User: The target is a tetratricopeptide repeat protein from Cytophagaceae, possibly a single domain of it: MNRREIILSEIKENPQNPFNYYLLAVEERSSGSITSSIEILYELKLNFPDYHPTYYTLAELLYQSDRNTEATSVAEEGIIKAKDLQLLKVSRELEQLILLND

The starting binder is an antibody Fv: VH: QVQLQQSGAELARPGASVKLSCKATGYTFTNPYIQWVKQRPGQGMEWIGAIHLQEGFARYTQKFKGKATLTADKSSSTAFMQLRSLASEDSAVYYCARTGFIFDPNNKLYWGQGTTLTVSS VL: QAVVTQESALTTSPGETVTLTCRSSTGADLKGYFVNWVQEKPDHLFTGLIGGDSNRIPGVPARFSGSLIGDKAALTITGAQTEDEAIYFCALYDIRTAVFGGGTKLTVL

Predicted starting complex, target first:
Amino acid sequence: MNRREIILSEIKENPQNPFNYYLLAVEERSSGSITSSIEILYELKLNFPDYHPTYYTLAELLYQSDRNTEATSVAEEGIIKAKDLQLLKVSRELEQLILLND
Amino acid sequence: QVQLQQSGAELARPGASVKLSCKATGYTFTNPYIQWVKQRPGQGMEWIGAIHLQEGFARYTQKFKGKATLTADKSSSTAFMQLRSLASEDSAVYYCARTGFIFDPNNKLYWGQGTTLTVSS
Amino acid sequence: QAVVTQESALTTSPGETVTLTCRSSTGADLKGYFVNWVQEKPDHLFTGLIGGDSNRIPGVPARFSGSLIGDKAALTITGAQTEDEAIYFCALYDIRTAVFGGGTKLTVL
Repeated sequence: MNRREIILSEIKENPQNPFNYYLLAVEERSSGSITSSIEILYELKLNFPDYHPTYYTLAELLYQSDRNTEATSVAEEGIIKAKDLQLLKVSRELEQLILLND
Repeated sequence: QVQLQQSGAELARPGASVKLSCKATGYTFTNPYIQWVKQRPGQGMEWIGAIHLQEGFARYTQKFKGKATLTADKSSSTAFMQLRSLASEDSAVYYCARTGFIFDPNNKLYWGQGTTLTVSS
Repeated sequence: QAVVTQESALTTSPGETVTLTCRSSTGADLKGYFVNWVQEKPDHLFTGLIGGDSNRIPGVPARFSGSLIGDKAALTITGAQTEDEAIYFCALYDIRTAVFGGGTKLTVL
């Protein structure tokens, strides 16, 4: 069973665990399927809005895809979410990501 | 409760274009995709593609790239399918249906009532 | 492109247990797919039955169950009823696209 199939199998067994969907997005990105990775991360943000790793990775990928206005919007949403969750380090990392791509 | 209401029957001439609609009511965050399916007698069911109602991402089966264009209006929760360069083989019943099984473990799969398209000269 | 194979027709009787199957034509493992089951009754009445291999759609009678058995997906009707006479489609969904099977006509006599 290849890596993608293992991740899909984990999603089937643990459909409420956002980490497995995140792994799928990372796998798609590393295999060169950038559009697919972005779509998975948007679905992850929609279905698990409190799963904070989504925001950094999605925003970073959008910046790398020259979709800067969209990327900044995602990162700003992530900052709000991180502050609500008392994750100040995550909030600062997202602020830095915005500045790095200014 | 999610319901999918499709636009009414269409009669079109060869070479024309038509735009079919699928309005979702009872929308939820966990089931944002609308898929489109073509059914002709003797051809079975053909999956055309899917569109994300919120983000507008569209996916197509290779056969329907260039034939179908999927769009969405998120403010009205309505998906649209435009079929171009109509020919007799485009005569069919077209269904929309909700998808989301990979991101919704309690996935509610709902089908619209279908839209009949007749292409005649 | 995978071809999805289903029995063309099955006959059962009221009260009997019947199992409909669905597989990729290549015989490949279904671990890379999610299987949906849909019922078509006369006048193009489509009802979703099972999503995500085994999740019964709310409102679907408990006699319907979905499972994966080896290289096949199965729809089992435990205690078939006359109103279950219909065409049953499976679809294999790989997160981007889906492929429908040809459908199984179930007759309940």

Where is the site?

Reply: It is mostly helical. The heavy chain meets target Tyr21 and the stretch from Glu39 to Leu46, while the light chain lies mainly against Arg4, Leu8 and Lys12. Numbering runs sequentially along each chain, without an antibody scheme. All structures and binding outcomes here are computed, with nothing measured in a lab. Each trial is compared with the parent sequence, the best design so far.

User: The first trial combines heavy-chain F57H and F103M with light-chain Y33D and D53N. Phe57 touches target Glu39 and Tyr42, and Phe103 touches Tyr21, Ile40 and Glu43. Tyr33's backbone and Asp53 hold target Lys12. These changes would impair recognition. True?

Reply: True, predicted recognition is greatly impaired, so the parent stays. No reliable complex emerges. Removing aromatic rings and a salt bridge together could explain it.

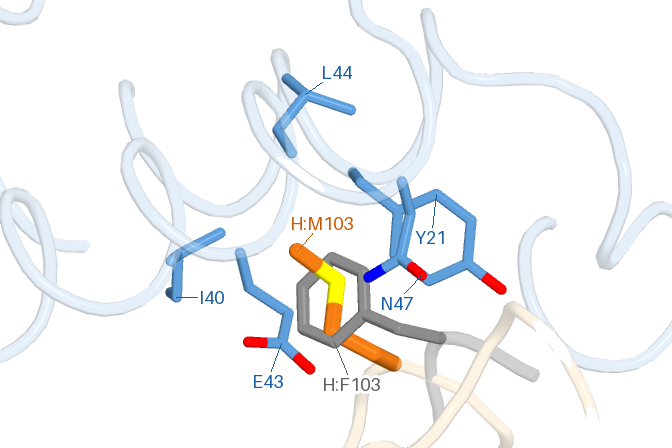
Heavy-chain F103M near target Tyr21, Ile40 and Glu43, with the old side chain gray, the new one orange and target residues blue. Each close-up shows one of several predicted models, with close polar atoms joined by dashes; the description keeps to bonds found in a majority of the models.

User: Take heavy-chain Y33F and E55L with light-chain D94Y and I95A. Tyr33 touches target Glu43, Glu55 touches Tyr42, Asp94 makes a backbone hydrogen bond with Arg4, and Ile95 grazes Arg4, Leu8, Leu24 and Ile40. Tighter or looser?

Reply: Tighter, by prediction, and this becomes the parent. The binder repositions, with Leu55 against target Tyr42, Glu43 and Leu46, and Tyr94 against Glu5 and Leu8. Phe33 keeps Glu43, while Ala95 only brushes Arg4 and Leu8. Replacing acids with larger nonpolar surfaces probably suits these leucine-bearing, acidic patches, though no change is isolated.

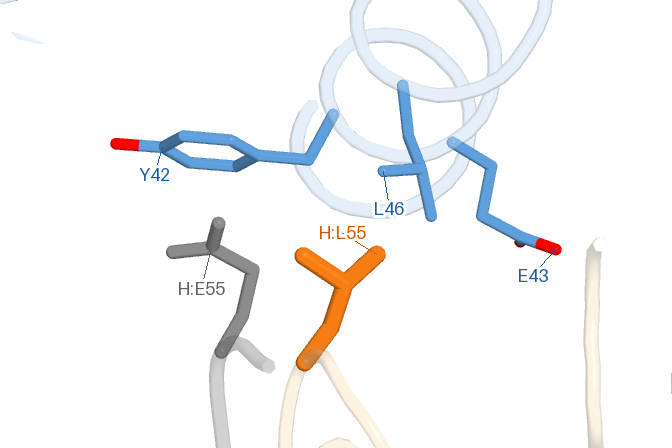
Heavy-chain E55L beside target Tyr42, Glu43 and Leu46.

User: Determine whether binding rises after heavy-chain F33Y and I102T. Phe33 touches target Glu43, and Ile102's backbone hydrogen-bonds to Tyr21.

Reply: No, predicted binding falls, and the parent stays. Tyr33 adds a hydrogen bond to Glu43 and Thr102 keeps the backbone bond, but heavy-chain Phe103 loses target Asn47 and Phe48. The smaller, polar threonine may support that loop less well.

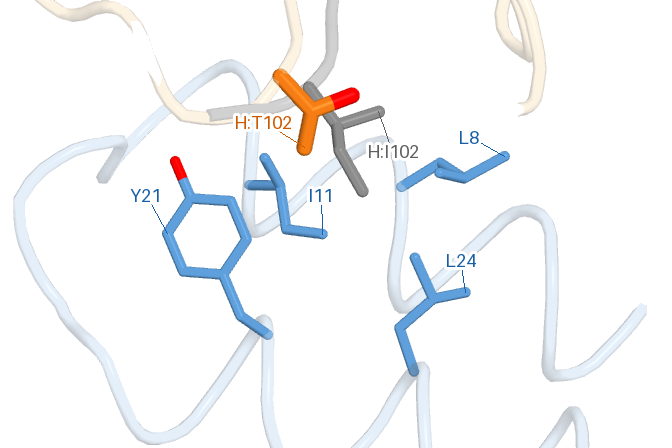
Heavy-chain I102T near target Leu8, Ile11, Tyr21 and Leu24.

User: Would you expect heavy-chain F103D with light-chain L30I to help? Phe103 lies against target Tyr21, Ile40, Glu43, Leu44, Asn47 and Phe48, and Leu30's backbone bonds to Lys12.

Reply: No, it is predicted to hinder engagement severely, leaving no trustworthy placement. Aspartate would bring charge into a largely hydrophobic patch beside Glu43, a likely cause. The parent stays.

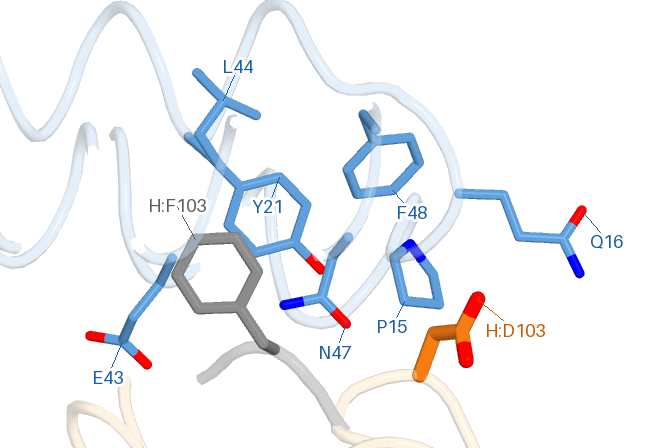
Heavy-chain F103D, overlaid on the earlier design's pose, near target Tyr21, Glu43, Leu44 and Phe48.

User: Heavy-chain Asn106 has no consistent target contact, and light-chain Ala95 skims target Arg4 and Leu8. N106Y with A95I would impair recognition. True?

Reply: Not true; predicted recognition improves greatly, and both changes carry forward. The restored Ile95 rests against Arg4 and Leu8, plausibly filling space alanine leaves open. Heavy-chain Ile102 also settles against target Tyr21. Tyr106 makes no lasting contact, so any contribution from it is probably indirect.

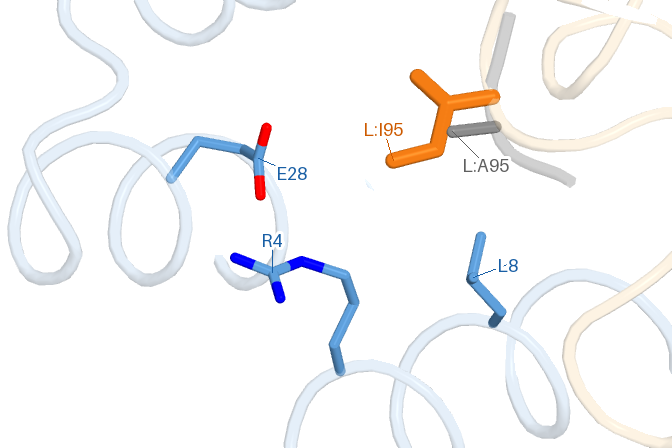
Light-chain A95I near target Arg4, Leu8 and Glu28.

User: Consider heavy-chain F103S with light-chain G32R, F34E and I95V. Phe103 covers the target's Tyr21 patch, Gly32 grazes Glu5, Leu8 and Lys12, Phe34 touches Ile11 and Lys12, and Ile95 touches Arg4 and Leu8. Is binding tighter or looser?

Reply: Far looser in the prediction, with no dependable arrangement, so the parent stays. Both chains give up hydrophobic surface, which may be the cause.

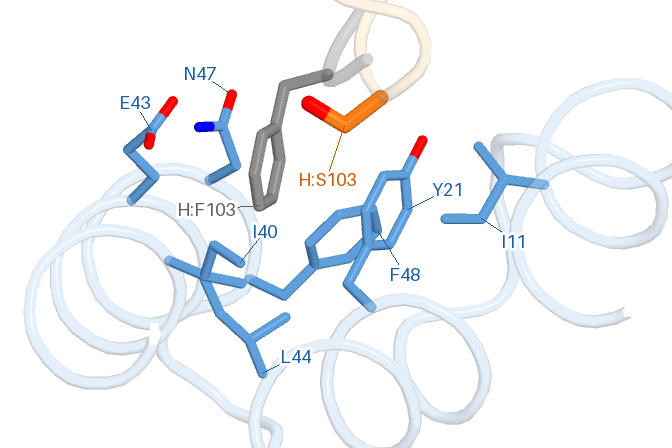
Heavy-chain F103S, overlaid on the earlier design's pose, near target Tyr21, Ile40 and Leu44.

User: Determine whether binding rises with heavy-chain F103D and light-chain Y94W. Phe103 occupies that same patch, and Tyr94 touches target Leu8.

Reply: No, predicted binding falls sharply and the placement is uncertain. The parent stays. Aspartate has now fared badly with different partners, casting suspicion on it and revealing little about tryptophan.

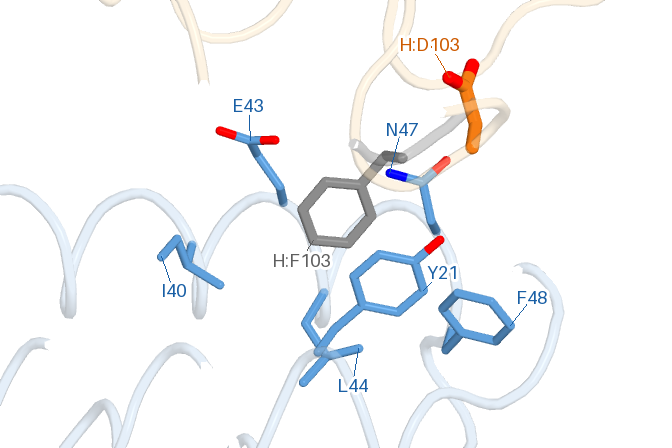
Heavy-chain F103D near target Tyr21, Ile40, Glu43 and Leu44.

User: Should light-chain G32Y and Y94Q help engagement? Gly32 lies just within reach of target Glu5, Leu8 and Lys12, and Tyr94 rests on Leu8.

Reply: No, they are expected to hinder it greatly, and neither is kept. Tyr32 reaches target Met1 and Leu8 and hydrogen-bonds to Glu5, but Gln94 only brushes Arg4 and Leu8. Light-chain Lys31 loses its backbone bond to target Lys12. Bulk at position 32 may displace that loop while glutamine covers Leu8 poorly.

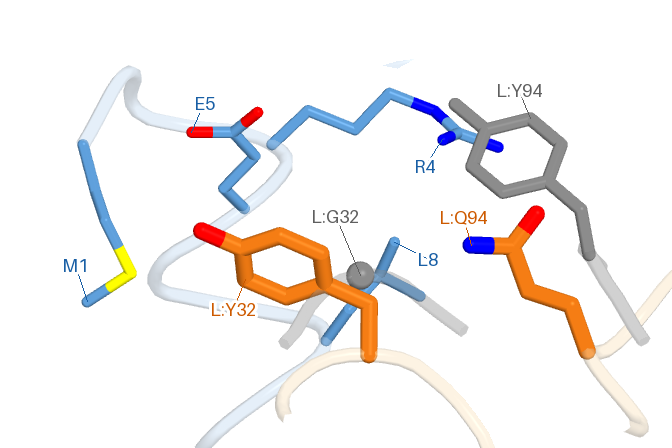
Light-chain G32Y and Y94Q near target Met1, Arg4, Glu5 and Leu8.

User: Heavy-chain Phe33 touches target Glu43, and heavy-chain Arg59 forms a salt bridge with Glu39. F33S with R59E would impair recognition. True?

Reply: True, predicted recognition suffers badly, and the parent stays. Neither new residue holds a contact. Serine is probably too short, and Glu59 would face a like charge in target Glu39.

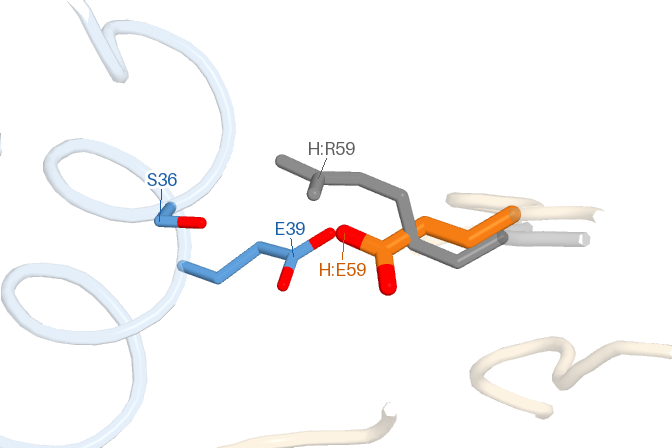
Heavy-chain R59E near target Ser36 and Glu39, with the old binder overlaid on the new pose.

User: What about heavy-chain L55Y, F103P and Y106N with light-chain R96N? Leu55 touches target Tyr42 and Glu43, Phe103 covers the Tyr21 patch, Tyr106 has no regular contact, and Arg96 pairs with Glu39. Tighter or looser?

Reply: Much looser, as modelled, so the parent stays. The binder moves: Pro103 meets target Pro15 instead, Tyr55 keeps only Tyr42, Asn96 hardly reaches Glu39, and Asn106 remains unengaged. Heavy-chain Ile102 loses its backbone bond to target Tyr21, perhaps because proline reshapes the loop.

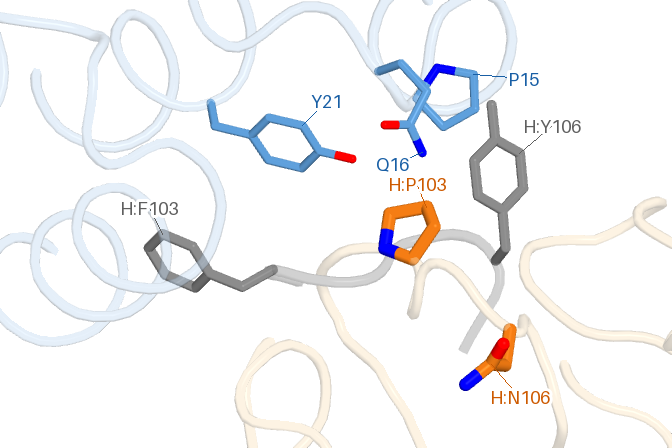
Heavy-chain F103P and Y106N near target Pro15, Gln16 and Tyr21, with the old binder overlaid on the new pose.

User: Determine whether binding rises after heavy-chain L55N and F57S with light-chain Y33S and Y94N. Leu55 and Phe57 flank target Tyr42, Tyr33's backbone bonds to Lys12, and Tyr94 touches Leu8.

Reply: No, computed binding drops steeply, without a credible complex. Small polar side chains probably cannot replace the packing around Tyr42 and Leu8. The parent stays.

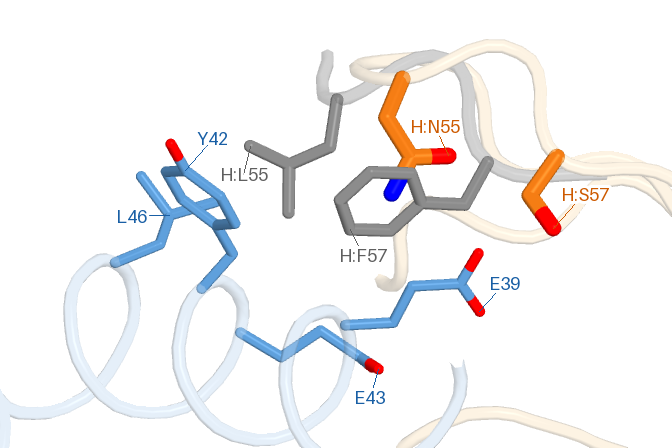
Heavy-chain L55N and F57S, overlaid on the earlier design's pose, near target Glu39, Tyr42, Glu43 and Leu46.

User: Would you expect heavy-chain F33Y and Q54E to help? Phe33 touches target Glu43, and Gln54 touches Leu46.

Reply: Yes, they are predicted to help, and this becomes the parent. Tyr33 and heavy-chain Asn31 both gain hydrogen bonds to Glu43, plausibly satisfying its carboxylate. Glu54 still touches Leu46, so contacts don't explain its role. F33Y's earlier setback may therefore reflect the accompanying I102T, though the backgrounds differ.

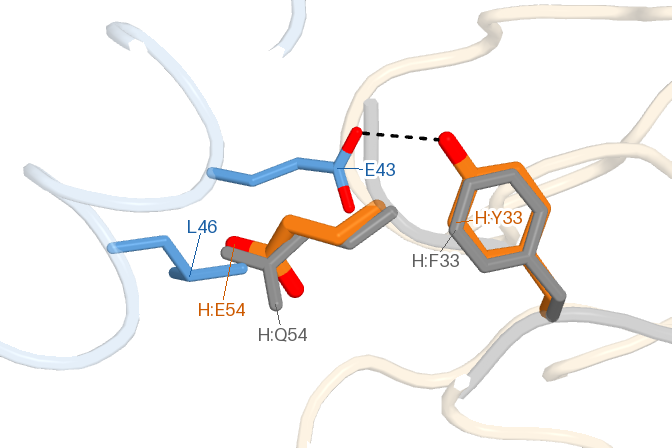
Heavy-chain F33Y and Q54E near target Glu43 and Leu46.

User: Take heavy-chain L55F and I102T with light-chain G32M and Y94R. Leu55 touches target Tyr42, Glu43 and Leu46, Ile102 holds Tyr21, Gly32 grazes Leu8 and Lys12, and Tyr94 touches Leu8. These would impair recognition. True?

Reply: True, the predicted loss is large, and the parent stays. Phe55 loses Glu43, and Thr102 scarcely reaches Tyr21. Met32 gains Glu5 and Leu8, but Arg94 sits near target Arg4, where repulsion is likely.

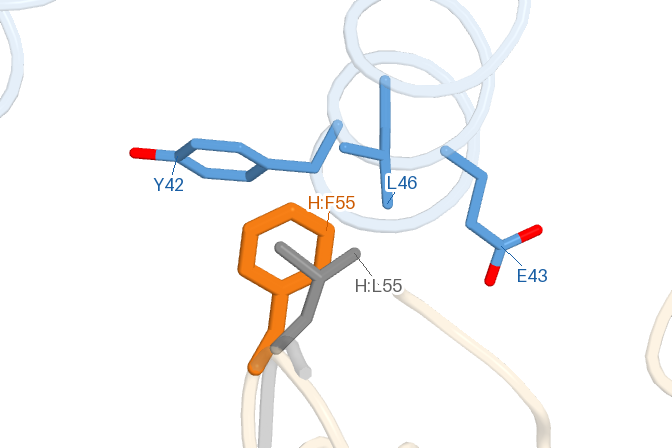
Heavy-chain L55F beside target Tyr42, Glu43 and Leu46.

User: Do heavy-chain Y33F, F57Y and F103M with light-chain Y94S tighten or loosen binding? Tyr33 bonds to target Glu43, Phe57 touches Glu39 and Tyr42, Phe103 covers the Tyr21 patch, and Tyr94 touches Leu8.

Reply: They loosen predicted binding greatly, and no convincing complex forms. Methionine, though hydrophobic, may not replace a flat ring, but the lost hydroxyl at 33 and ring at 94 could matter too. The parent stays.

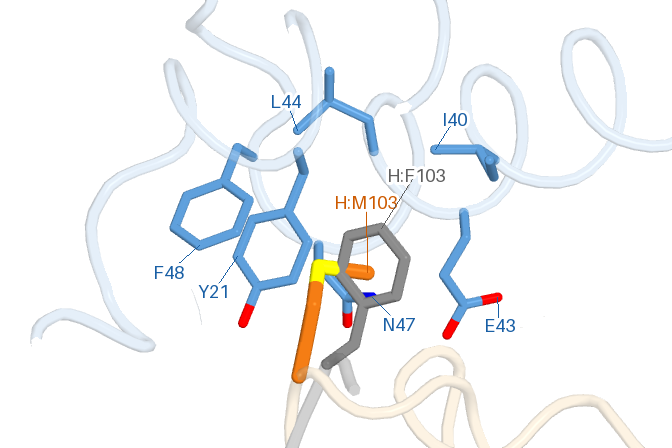
Heavy-chain F103M near target Tyr21, Ile40, Leu44 and Phe48.

User: Determine whether binding rises after heavy-chain H52R and light-chain D53N. His52 touches target Glu43, and Asp53 forms a salt bridge with Lys12.

Reply: No, it is predicted to fall a long way, and the parent stays. Arg52 gains a salt bridge to Glu43, but heavy-chain Asn31 loses its hydrogen bonds to target Glu43 and Asn47, and Asn53 only skims Lys12. The new charge pair apparently cannot repay those losses.

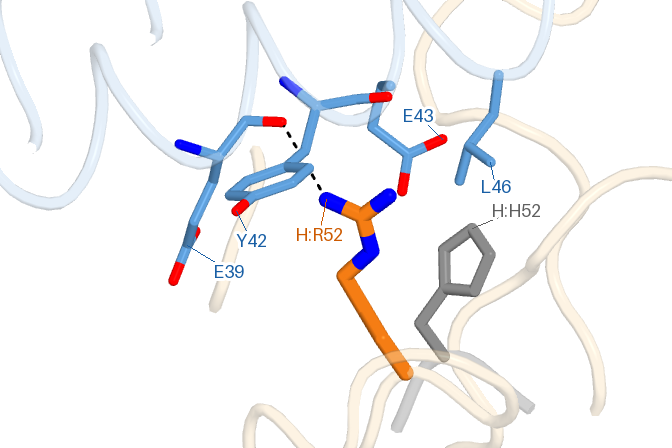
Heavy-chain H52R near target Glu39, Tyr42, Glu43 and Leu46.

User: Should heavy-chain T30Q, L55M, R59K and F103W help? Thr30 grazes target Asn47, Leu55 spans Tyr42, Glu43 and Leu46, Arg59 pairs with Glu39, and Phe103 covers the Tyr21 patch.

Reply: No, modelled engagement is far weaker, so the parent stays. The binder shifts, and Trp103 lands on target Ile11, Lys12 and Pro15, perhaps too large for the original spot. Met55 keeps only Tyr42, Lys59 lacks the salt bridge, and Gln30 remains peripheral.

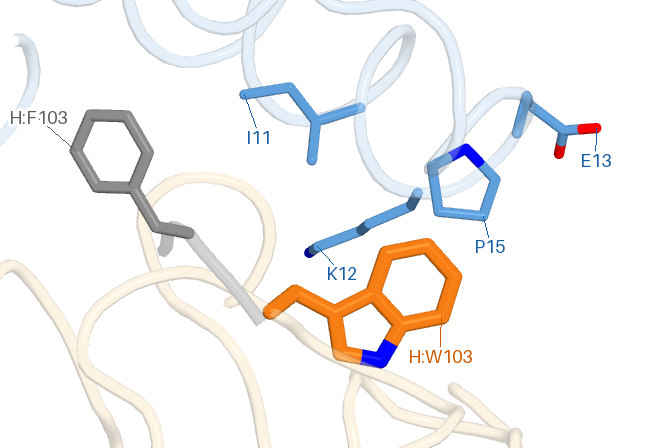
Heavy-chain F103W near target Ile11, Lys12 and Pro15, with the old binder overlaid on the new pose.

User: Heavy-chain Asn31 hydrogen-bonds to target Glu43 and Asn47, next to heavy-chain Phe103 on the Tyr21 patch. N31R with F103A would impair recognition. True?

Reply: True, predicted recognition is much poorer, and the parent stays. Arg31 touches target Leu46 instead, and Ala103 holds no contact. Arginine seems too long for those hydrogen bonds, and alanine too small for the patch.

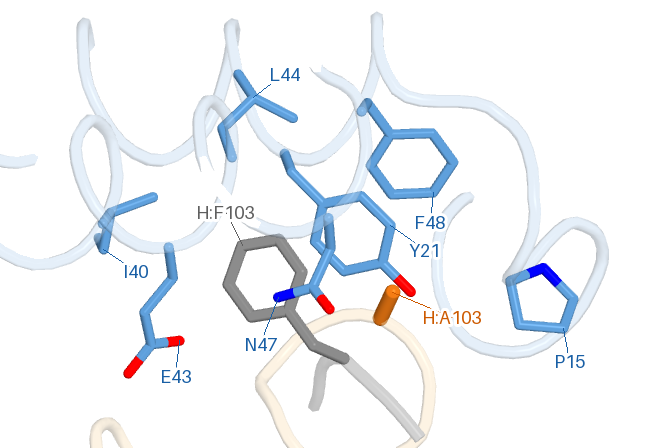
Heavy-chain F103A near target Tyr21, Ile40, Leu44 and Phe48.

User: With heavy-chain L55Y and F103P, is binding tighter or looser? Leu55 touches target Tyr42, Glu43 and Leu46, and Phe103 spans the patch from Tyr21 to Phe48.

Reply: Far looser, by prediction, and the parent stays. The binder reorients, with Pro103 against target Ile11 and Pro15, Tyr55 off Glu43, and heavy-chain Asn31 losing its hydrogen bonds. Leaving the hydrophobic patch again seems costly.

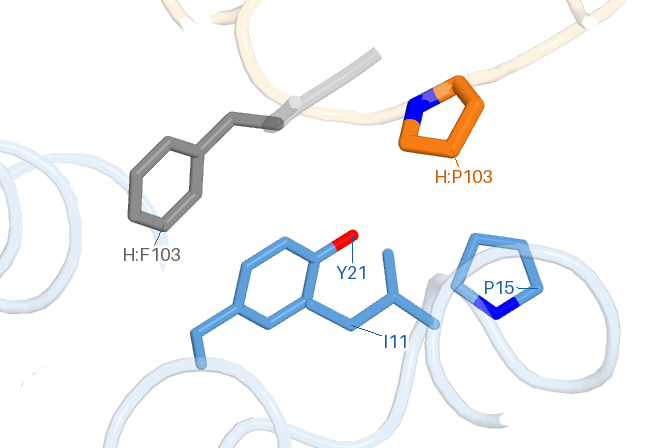
Heavy-chain F103P near target Ile11, Pro15 and Tyr21, with the old binder overlaid on the new pose.

User: Which design is best overall?

Reply: The parent from the F33Y and Q54E trial, with a confidently modelled interface and far better predicted binding than the start. Its net changes are heavy-chain Q54E, E55L and N106Y and light-chain D94Y: VH: QVQLQQSGAELARPGASVKLSCKATGYTFTNPYIQWVKQRPGQGMEWIGAIHLELGFARYTQKFKGKATLTADKSSSTAFMQLRSLASEDSAVYYCARTGFIFDPYNKLYWGQGTTLTVSS VL: QAVVTQESALTTSPGETVTLTCRSSTGADLKGYFVNWVQEKPDHLFTGLIGGDSNRIPGVPARFSGSLIGDKAALTITGAQTEDEAIYFCALYYIRTAVFGGGTKLTVL

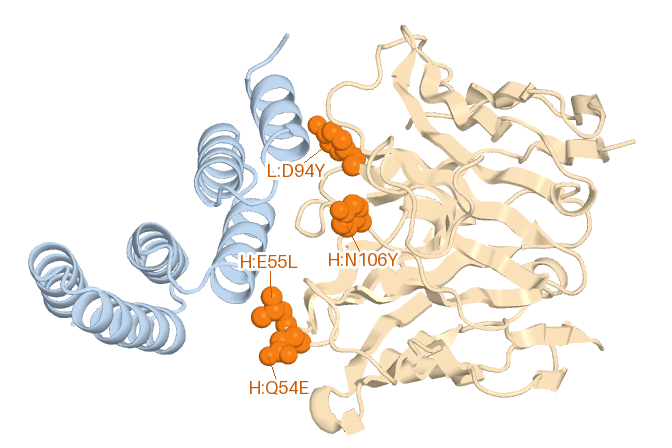
The final complex, with the target pale blue, the binder pale orange and side chains differing from the start as orange spheres.

User: What does this target want from a binder?

Reply: The predictions favor phenylalanine at heavy-chain 103, against target Tyr21, Ile40, Leu44 and Phe48, with Ile102 alongside. Every variant replacing that phenylalanine fares far worse, though each carries other changes. Around target Tyr42 and Leu46, they favor heavy-chain Leu55 and Phe57. Target Glu43 suits hydrogen-bond donors, heavy-chain Asn31 and Tyr33, while Glu39 suits the positive charge of heavy-chain Arg59.

On the light chain, they favor Tyr94 and Ile95 over target Leu8, and Asp53 with the backbones of Leu30 and Tyr33 holding target Lys12.

They disfavor small polar replacements at the hydrophobic contacts, bulk at light-chain 32, like charges near target Arg4 or Glu39, and new contacts gained at the expense of established ones.